The target is C0186_00275, a protein of the UPF0102 family; the sequence shown may be a single domain of it. Its binding site is one face of a helix, together with nearby loops. The binder is a nanobody (VHH).

Target sequence: MGRIDLGKDGEKLAVDYLLSRGYKILEKNFRTPIGEIDIIAKHGEYIVIVEVKRRMSENFGNPEIAVNYRKQEKLKKLALFYLSKLGKEYPVRFDVIAIKDKQIEHIENAFY

Starting nanobody: EVQLVESGGGLVQAGGSLRLSCVASGITLEDRVLAWYRQPPGNERDWVATIYDSDTDYADSVKGRFTVSRDNAKNTLYLQMNSLEPEDTATYYCWDFYNNIWGQGTLVTVSS

Here is the predicted structure of the unmutated complex.
């Protein structure tokens, strides 16, 4: 099972999960010159920036939901670039979806 | 009073160049998310480019032809437009994300 296959499965699971919870998917793999966002969704009035975390092995480790400070700052900057294309303000939320063997843990407001 | 004022629009033949300026008063443009938009006749405003710090992003239709920049000493945002095409005809607006403030616009007409 290749990394690309696991990535596609993980993203699909995350999208399907979010749709099942009443989210509207706005973008998948939103890219700019400075980086990319896995999923951008809308829930209520919120633009929700979703980081999908995936594992390829069963290594024991730290909780998968943590996003290091550098990645958090990068995602915040990328969100501003996305919002700049909308021409108005929206409240923004940063979520993590962690996936282990097709089990999903969704952490709302994972960081701010 | 916070204002953004665009200038530099005009009539130009296809293949030509123009440089638009957006001068700010009442706010400092340094360290802000700033964007250029354009509104073709009879259409909605379309995003053109965004600048934040030294990072930029562009709409695919203008990538490689347009350059956004900022001069903090003059409190001015610029849009250098090269290799202009008739489809670039529009009123161009600058936008400050944080204050949600738009300029009055400057008309660019590109003739064939």
């Amino acid at each position: 099972m290749g990394r690309i296959d696991l990535g596609k499965d993980g993203e699909k699971l995350a999208v399907d999960y979010l749709l099942s919870r009443g989210y509207k998917i706005l973008e998948k793999n939103f890219r700019t010159p400075i980086g990319e966002i896995d999923i951008i969704a809308k829930h209520g009035e919120y633009i929700v920036i979703v980081e999908v975390k995936r594992r390829m092995s069963e290594n024991f480790g730290n909780p998968e939901i943590a996003v290091n400070y550098r990645k958090q700052e990068k995602l915040k900057k990328l969100a501003l670039f996305y919002l700049s294309k909308l021409g108005k303000e929206y409240p923004v939320r940063f979520d993590v979806i962690a996936i282990k063997d097709k089990q999903i843990e969704h952490i709302e407001n994972a960081f701010y | 009073e916070v204002q953004l004022v665009e200038s530099g629009g005009g009539l130009v033949q296809a293949g030509g160049s123009l440089r638009l300026s957006c001068v700010a008063s009442g706010i400092t443009l340094e360290d802000r998310v700033l964007a250029w938009y354009r509104q073709p006749p009879g259409n909605e405003r379309d995003w053109v480019a965004t600048i934040y710090d030294s990072d930029t992003d562009y709409a695919d239709s203008v990538k490689g032809r347009f350059t956004v920049s900022r001069d903090n000493a003059k409190n001015t945002l610029y849009l250098q437009m090269n290799s202009l095409e008739p489809e670039d005809t529009a009123t161009y607006y600058c936008w400050d994300f944080y204050n949600n403030i738009w300029g009055q616009g400057t008309l660019v007409t590109v003739s064939s």

Numbering runs sequentially along each chain and follows no antibody scheme. All structures and binding outcomes here are computed predictions, not measurements.

The target helix presents hydrophobic Leu80, Phe81 and Leu83 and the small Ser84, flanked by Lys77 and Lys85. The loop from Gly87 to Glu89 follows it, and another loop contributes Pro33 and Ile34. The starting nanobody covers Lys77 and Phe81 with CDR2, meets the end of the helix with framework residues Tyr37 and Trp47, and extends CDR3 from Leu80 to Lys88. Each candidate is made from, and compared with, the best design so far, called the reference.

## Candidate 1

For Y52I, S54E and F97V together, predicted binding is higher. In CDR2, Ile52 keeps the tyrosine's contacts with target Lys77, Leu80 and Phe81, while position 54 stays out of contact. In CDR3, Phe97 lay against target Leu80 and Leu83, whereas the smaller valine meets Ser84. Binder Asn100 also gains a contact with target Glu89. Compact aliphatic side chains may fit the helix better than rings, but no single mutation can be credited. All three are carried forward.

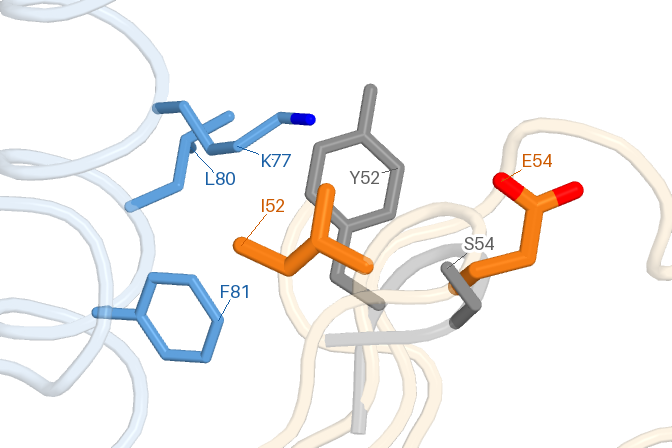
Y52I and S54E, with old side chains in gray, new ones in orange, and target Lys77, Leu80 and Phe81 in blue. In every panel, a dashed line is a polar contact in that particular model; the text follows the consensus of the predictions, so the two can differ.

## Candidate 2

The bottom line on D31G is that modelled binding is essentially unaffected. Neither aspartate nor glycine at this CDR1 position makes a lasting contact with the target, so the charge appears dispensable. The reference stands.

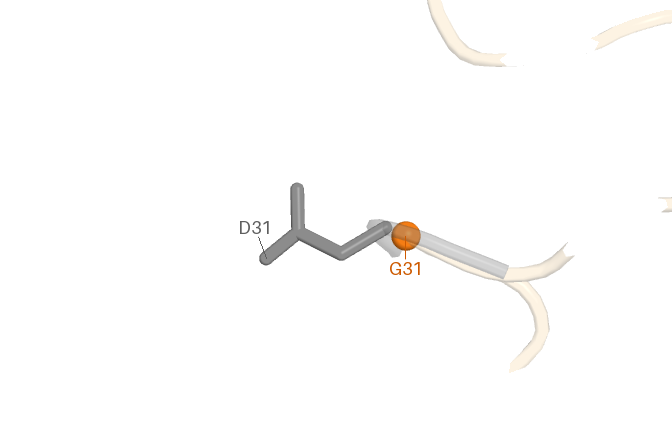
D31G, with no target residue near enough to draw.

## Candidate 3

The predicted outcome for D57E with W95D is a large loss. Asp57 in CDR2 rests on target Pro33 and Phe81, and Trp95 in CDR3 spans target Ser84, Gly87 and Lys88. The candidate cannot be placed reliably on the target, so its new contacts are unknown. Trading a broad ring for a short carboxylate probably removes packing, though the longer Glu57 may also contribute.

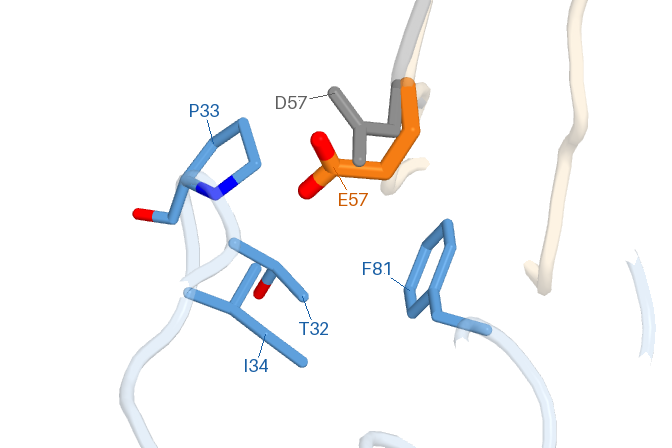
D57E, overlaid on the reference pose beside target Thr32, Pro33, Ile34 and Phe81.

## Candidate 4

For T50Y, T56V and D57L, computed binding is far lower. In the reference CDR2, Thr50 sits against target Phe81 and hydrogen-bonds to Ser84, Thr56 grazes target Pro33 and Phe81, and Asp57 packs against that same pair. No dependable complex emerges after mutation. Tyrosine may be too large for the threonine's place, but the three effects cannot be separated.

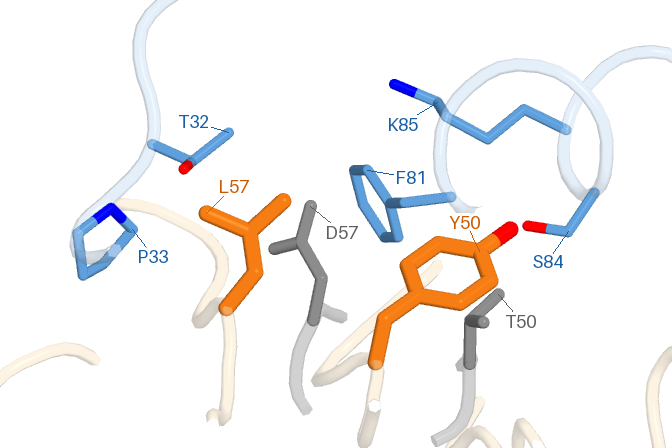
T50Y and D57L with target Pro33, Phe81, Ser84 and Lys85.

## Candidate 5

T50F, I52V and V97N come down to much poorer predicted binding, with no well-defined arrangement on the target. Phenylalanine lacks the hydroxyl that Thr50 offers target Ser84, valine shortens the side chain lying across Lys77, Leu80 and Phe81, and asparagine puts a polar amide where Val97 meets Ser84. Any of these could be responsible.

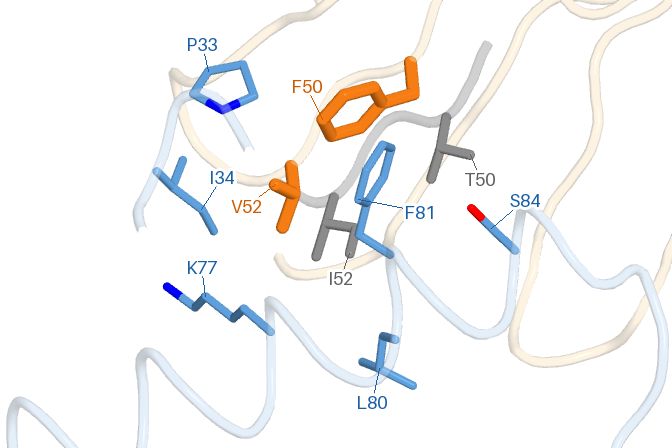
I52V and T50F with target Lys77, Leu80, Phe81 and Ser84.

## Candidate 6

Against the reference, the modelled outcome for W95E is a large loss. Tryptophan covers target Ser84, Gly87 and Lys88, while the glutamate variant finds no convincing position. Glycine leaves the target backbone exposed, a surface that plausibly suits a flat ring. The nearby lysine is apparently not enough to make an acid worthwhile.

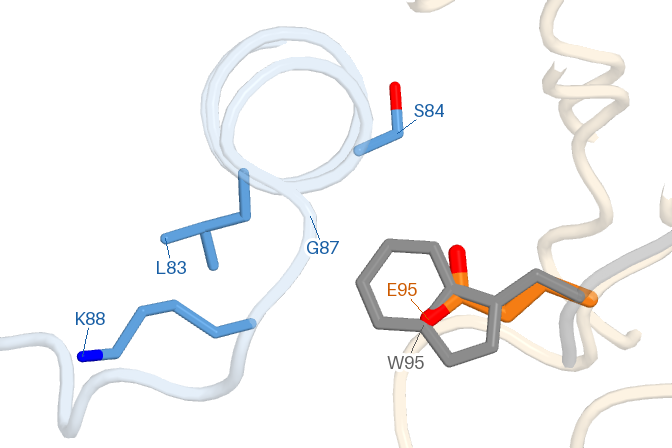
W95E, overlaid on the reference pose beside target Leu83, Ser84, Gly87 and Lys88.

## Candidate 7

For Y98L, binding is predicted to be higher. Tyr98 in CDR3 only brushes target Glu89, whereas leucine packs against target Leu80, which binder Val33 and Ile52 also touch. The gain probably comes from exchanging a marginal contact for fuller burial of a hydrophobic side chain. Y98L joins the reference.

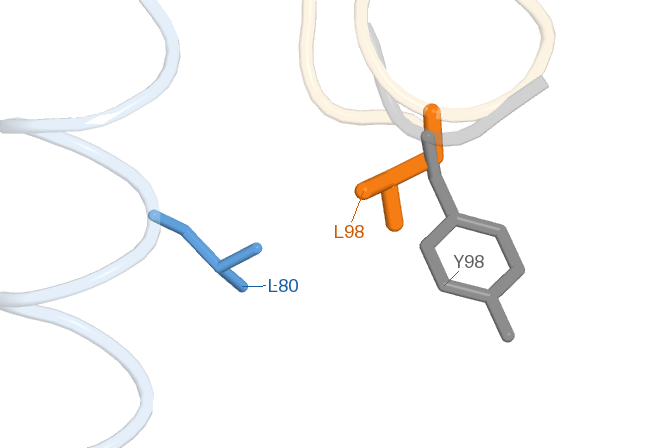
Y98L with target Leu80.

## Candidate 8

The bottom line on V33M, T50V and T56I is much poorer computed binding. Methionine lengthens the CDR1 side chain touching target Leu80, and isoleucine adds bulk at the margin of target Pro33 and Phe81. Valine keeps the shape of Thr50, but its side chain cannot hydrogen-bond to target Ser84. That loss is a plausible cause, although the candidate's placement is uncertain and no mutation is isolated.

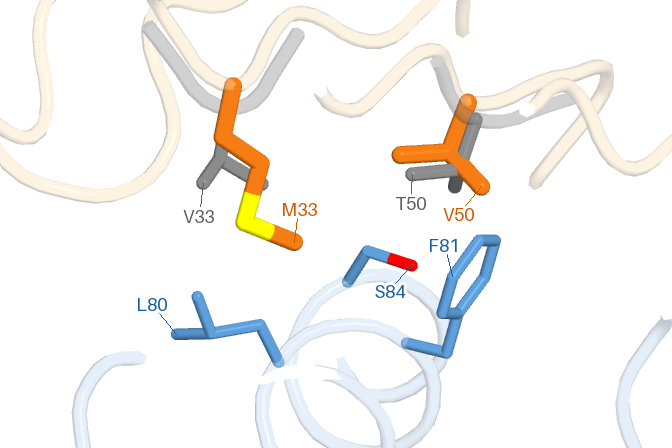
T50V and V33M with target Leu80, Phe81 and Ser84.

## Candidate 9

The predicted outcome for T28S is neither gain nor loss. This CDR1 residue has no persistent contact with the target before or after losing its methyl group. The reference keeps threonine.

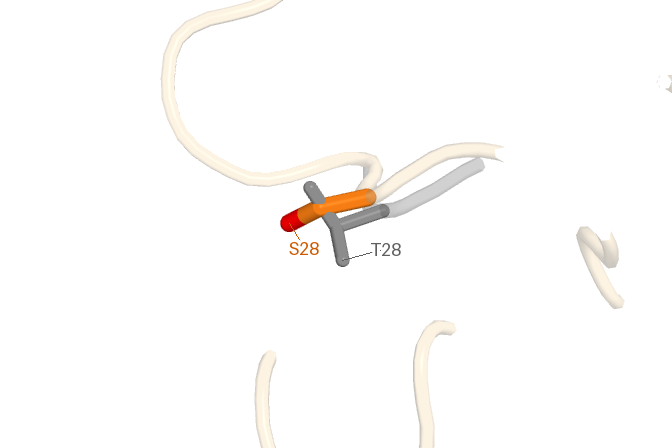
T28S, with no target residue close enough to show.

## Candidate 10

For T50D, modelled binding is far lower. Threonine combines packing against target Phe81 and Ser84 with a hydrogen bond to the serine; with aspartate, no reliable complex is found. Burying a carboxylate beside a phenyl ring is probably costly. A need for a small, neutral hydroxyl-bearing residue would also fit the candidates carrying tyrosine, phenylalanine or valine here.

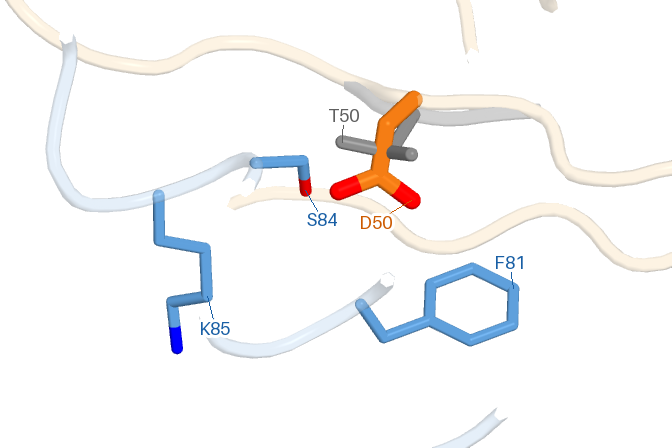
T50D, overlaid on the reference pose beside target Phe81, Ser84 and Lys85.

## Candidate 11

T56N comes down to poorer predicted binding. Threonine lightly touches target Pro33 and Phe81, and asparagine makes no consistent contact. So small a change hardly explains the result, though the branched threonine may help shape CDR2. Thr56 stays.

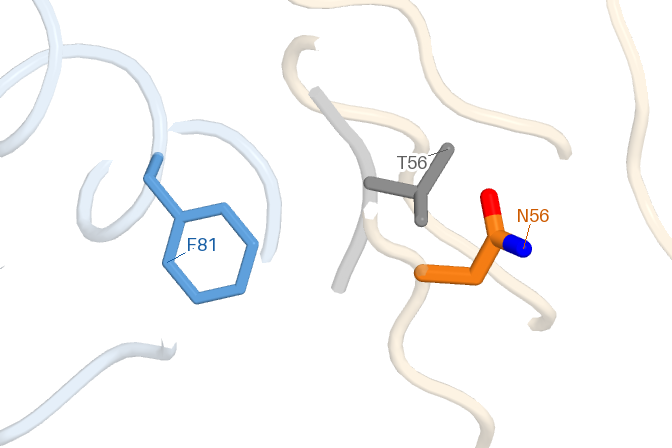
T56N with target Phe81.

## Candidate 12

Against the reference, the computed outcome for D31G with V33P is a gain. Position 31 remains out of contact, and binder Pro33 packs against target Leu80 as valine did. Since D31G alone made little difference earlier, proline is the likelier contributor, though it is not tested alone. The contacts do not explain the gain; proline may restrain the backbone in a suitable shape. Both mutations are carried forward.

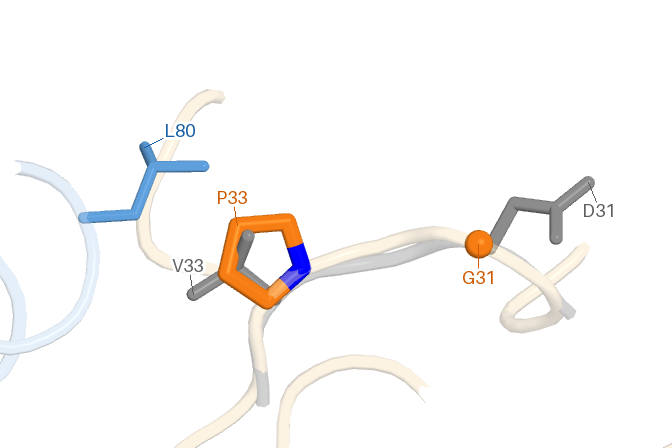
V33P and D31G with target Leu80.

## Candidate 13

For D57N with L98F, expected binding is far lower. Asparagine removes the charge from the residue lying on target Pro33 and Phe81, and phenylalanine replaces the leucine on target Leu80. The new contacts cannot be established. A poor fit for rings at position 98 would agree with leucine's advantage over tyrosine, but D57N may matter as much.

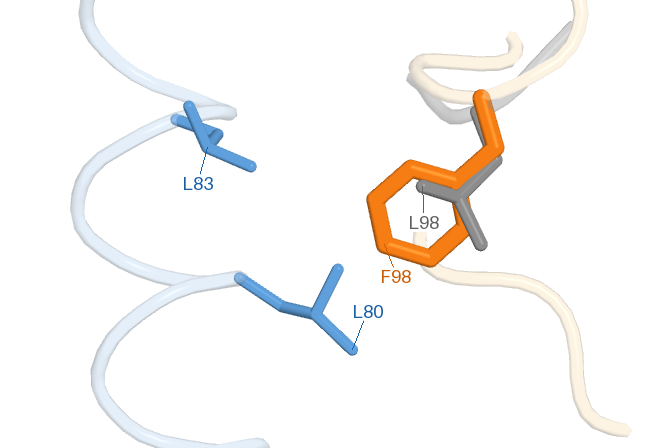
L98F, overlaid on the reference pose beside target Leu80 and Leu83.

## Candidate 14

The bottom line on I52L with V97G is much poorer modelled binding, without a trustworthy pose. Leucine moves the branch point of the side chain fitted against target Lys77, Leu80 and Phe81. Glycine deletes the valine side chain, which by now touches both target Leu83 and Ser84, and may loosen CDR3. Either change could spoil the fit.

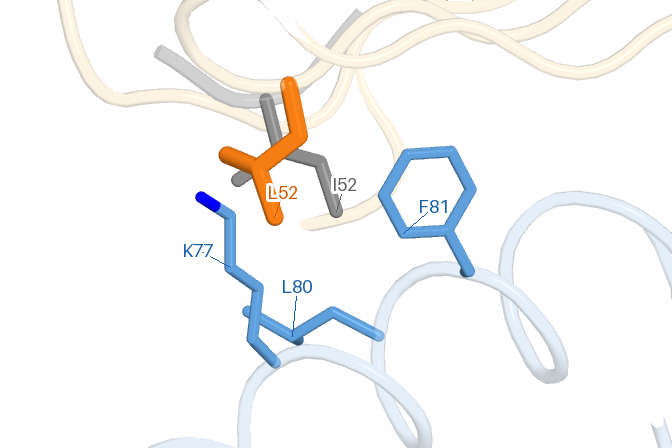
I52L with target Lys77, Leu80 and Phe81.

## Candidate 15

The predicted outcome for I52D, W95D and L98I is a large loss. Carboxylates replace two packing residues, one on target Lys77, Leu80 and Phe81 and the other on Ser84, Gly87 and Lys88, while isoleucine reshapes another partner of Leu80. No clear binding mode remains, probably because so much nonpolar surface gives way to charge.

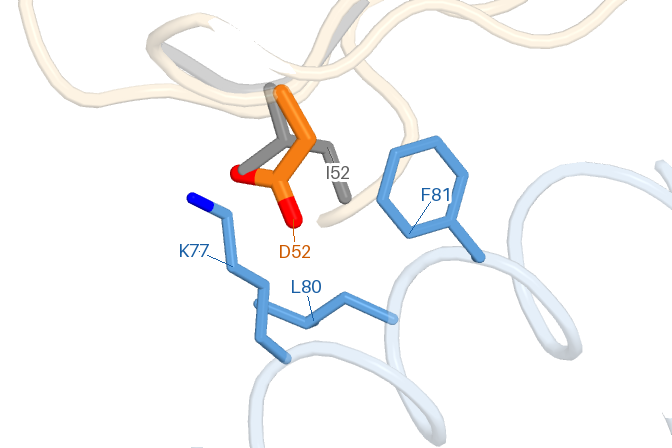
I52D, overlaid on the reference pose beside target Lys77, Leu80 and Phe81.

## Candidate 16

For W95D alone, computed binding is far lower. The ring over target Ser84, Gly87 and Lys88 is gone, and the nanobody has no settled position. As with glutamate, an acid seems unable to replace that broad contact. This mutation could by itself account for candidates 3 and 15, leaving their other mutations unjudged. The reference stands.

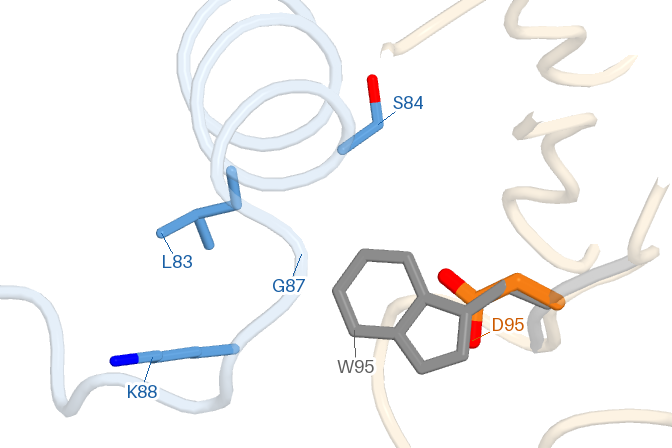
W95D, overlaid on the reference pose beside target Leu83, Ser84, Gly87 and Lys88.

## What the predictions favor

The best design is candidate 12, which carries D31G, V33P, Y52I, S54E, F97V and Y98L. It is predicted to bind far better than the starting nanobody, and its interface is modelled with confidence.

Final nanobody: EVQLVESGGGLVQAGGSLRLSCVASGITLEGRPLAWYRQPPGNERDWVATIIDEDTDYADSVKGRFTVSRDNAKNTLYLQMNSLEPEDTATYYCWDVLNNIWGQGTLVTVSS

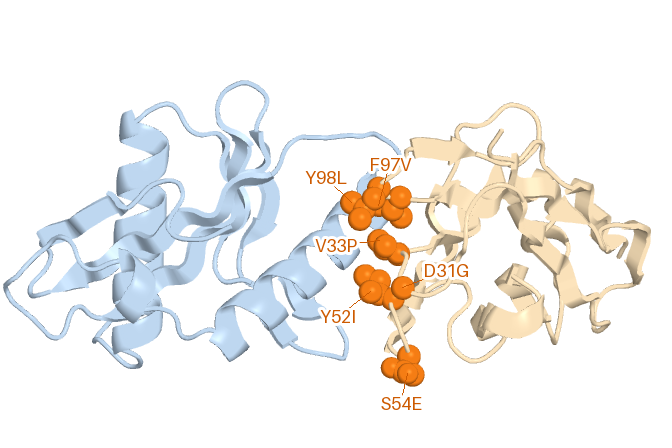
The final complex, with the target in pale blue, the binder in pale orange and side chains that differ from the start as orange spheres.

The predictions favor compact nonpolar side chains along the target helix: binder Pro33, Ile52 and Leu98 around Leu80, and Val97 against Leu83 and Ser84. They also favor the small, hydrogen-bonding Thr50 at Ser84 and the broad Trp95 where the helix runs into its loop.

Around this core, binder Asp53 and Asp55 form salt bridges with target Lys77, Tyr37 hydrogen-bonds to the backbone at the helix end, and Trp47 rests on Lys85, although none of these is tested by mutation. Binder Thr56 and Asp57 are retained beside target Pro33 and Phe81, while positions 28 and 31 tolerate the changes tried.

The clearest things to avoid are acids at binder positions 50 and 95, followed by asparagine at 56. Rings at 50 or 98, further changes to Ile52, and glycine or asparagine at 97 are also suspect, though that evidence comes mostly from combined mutations.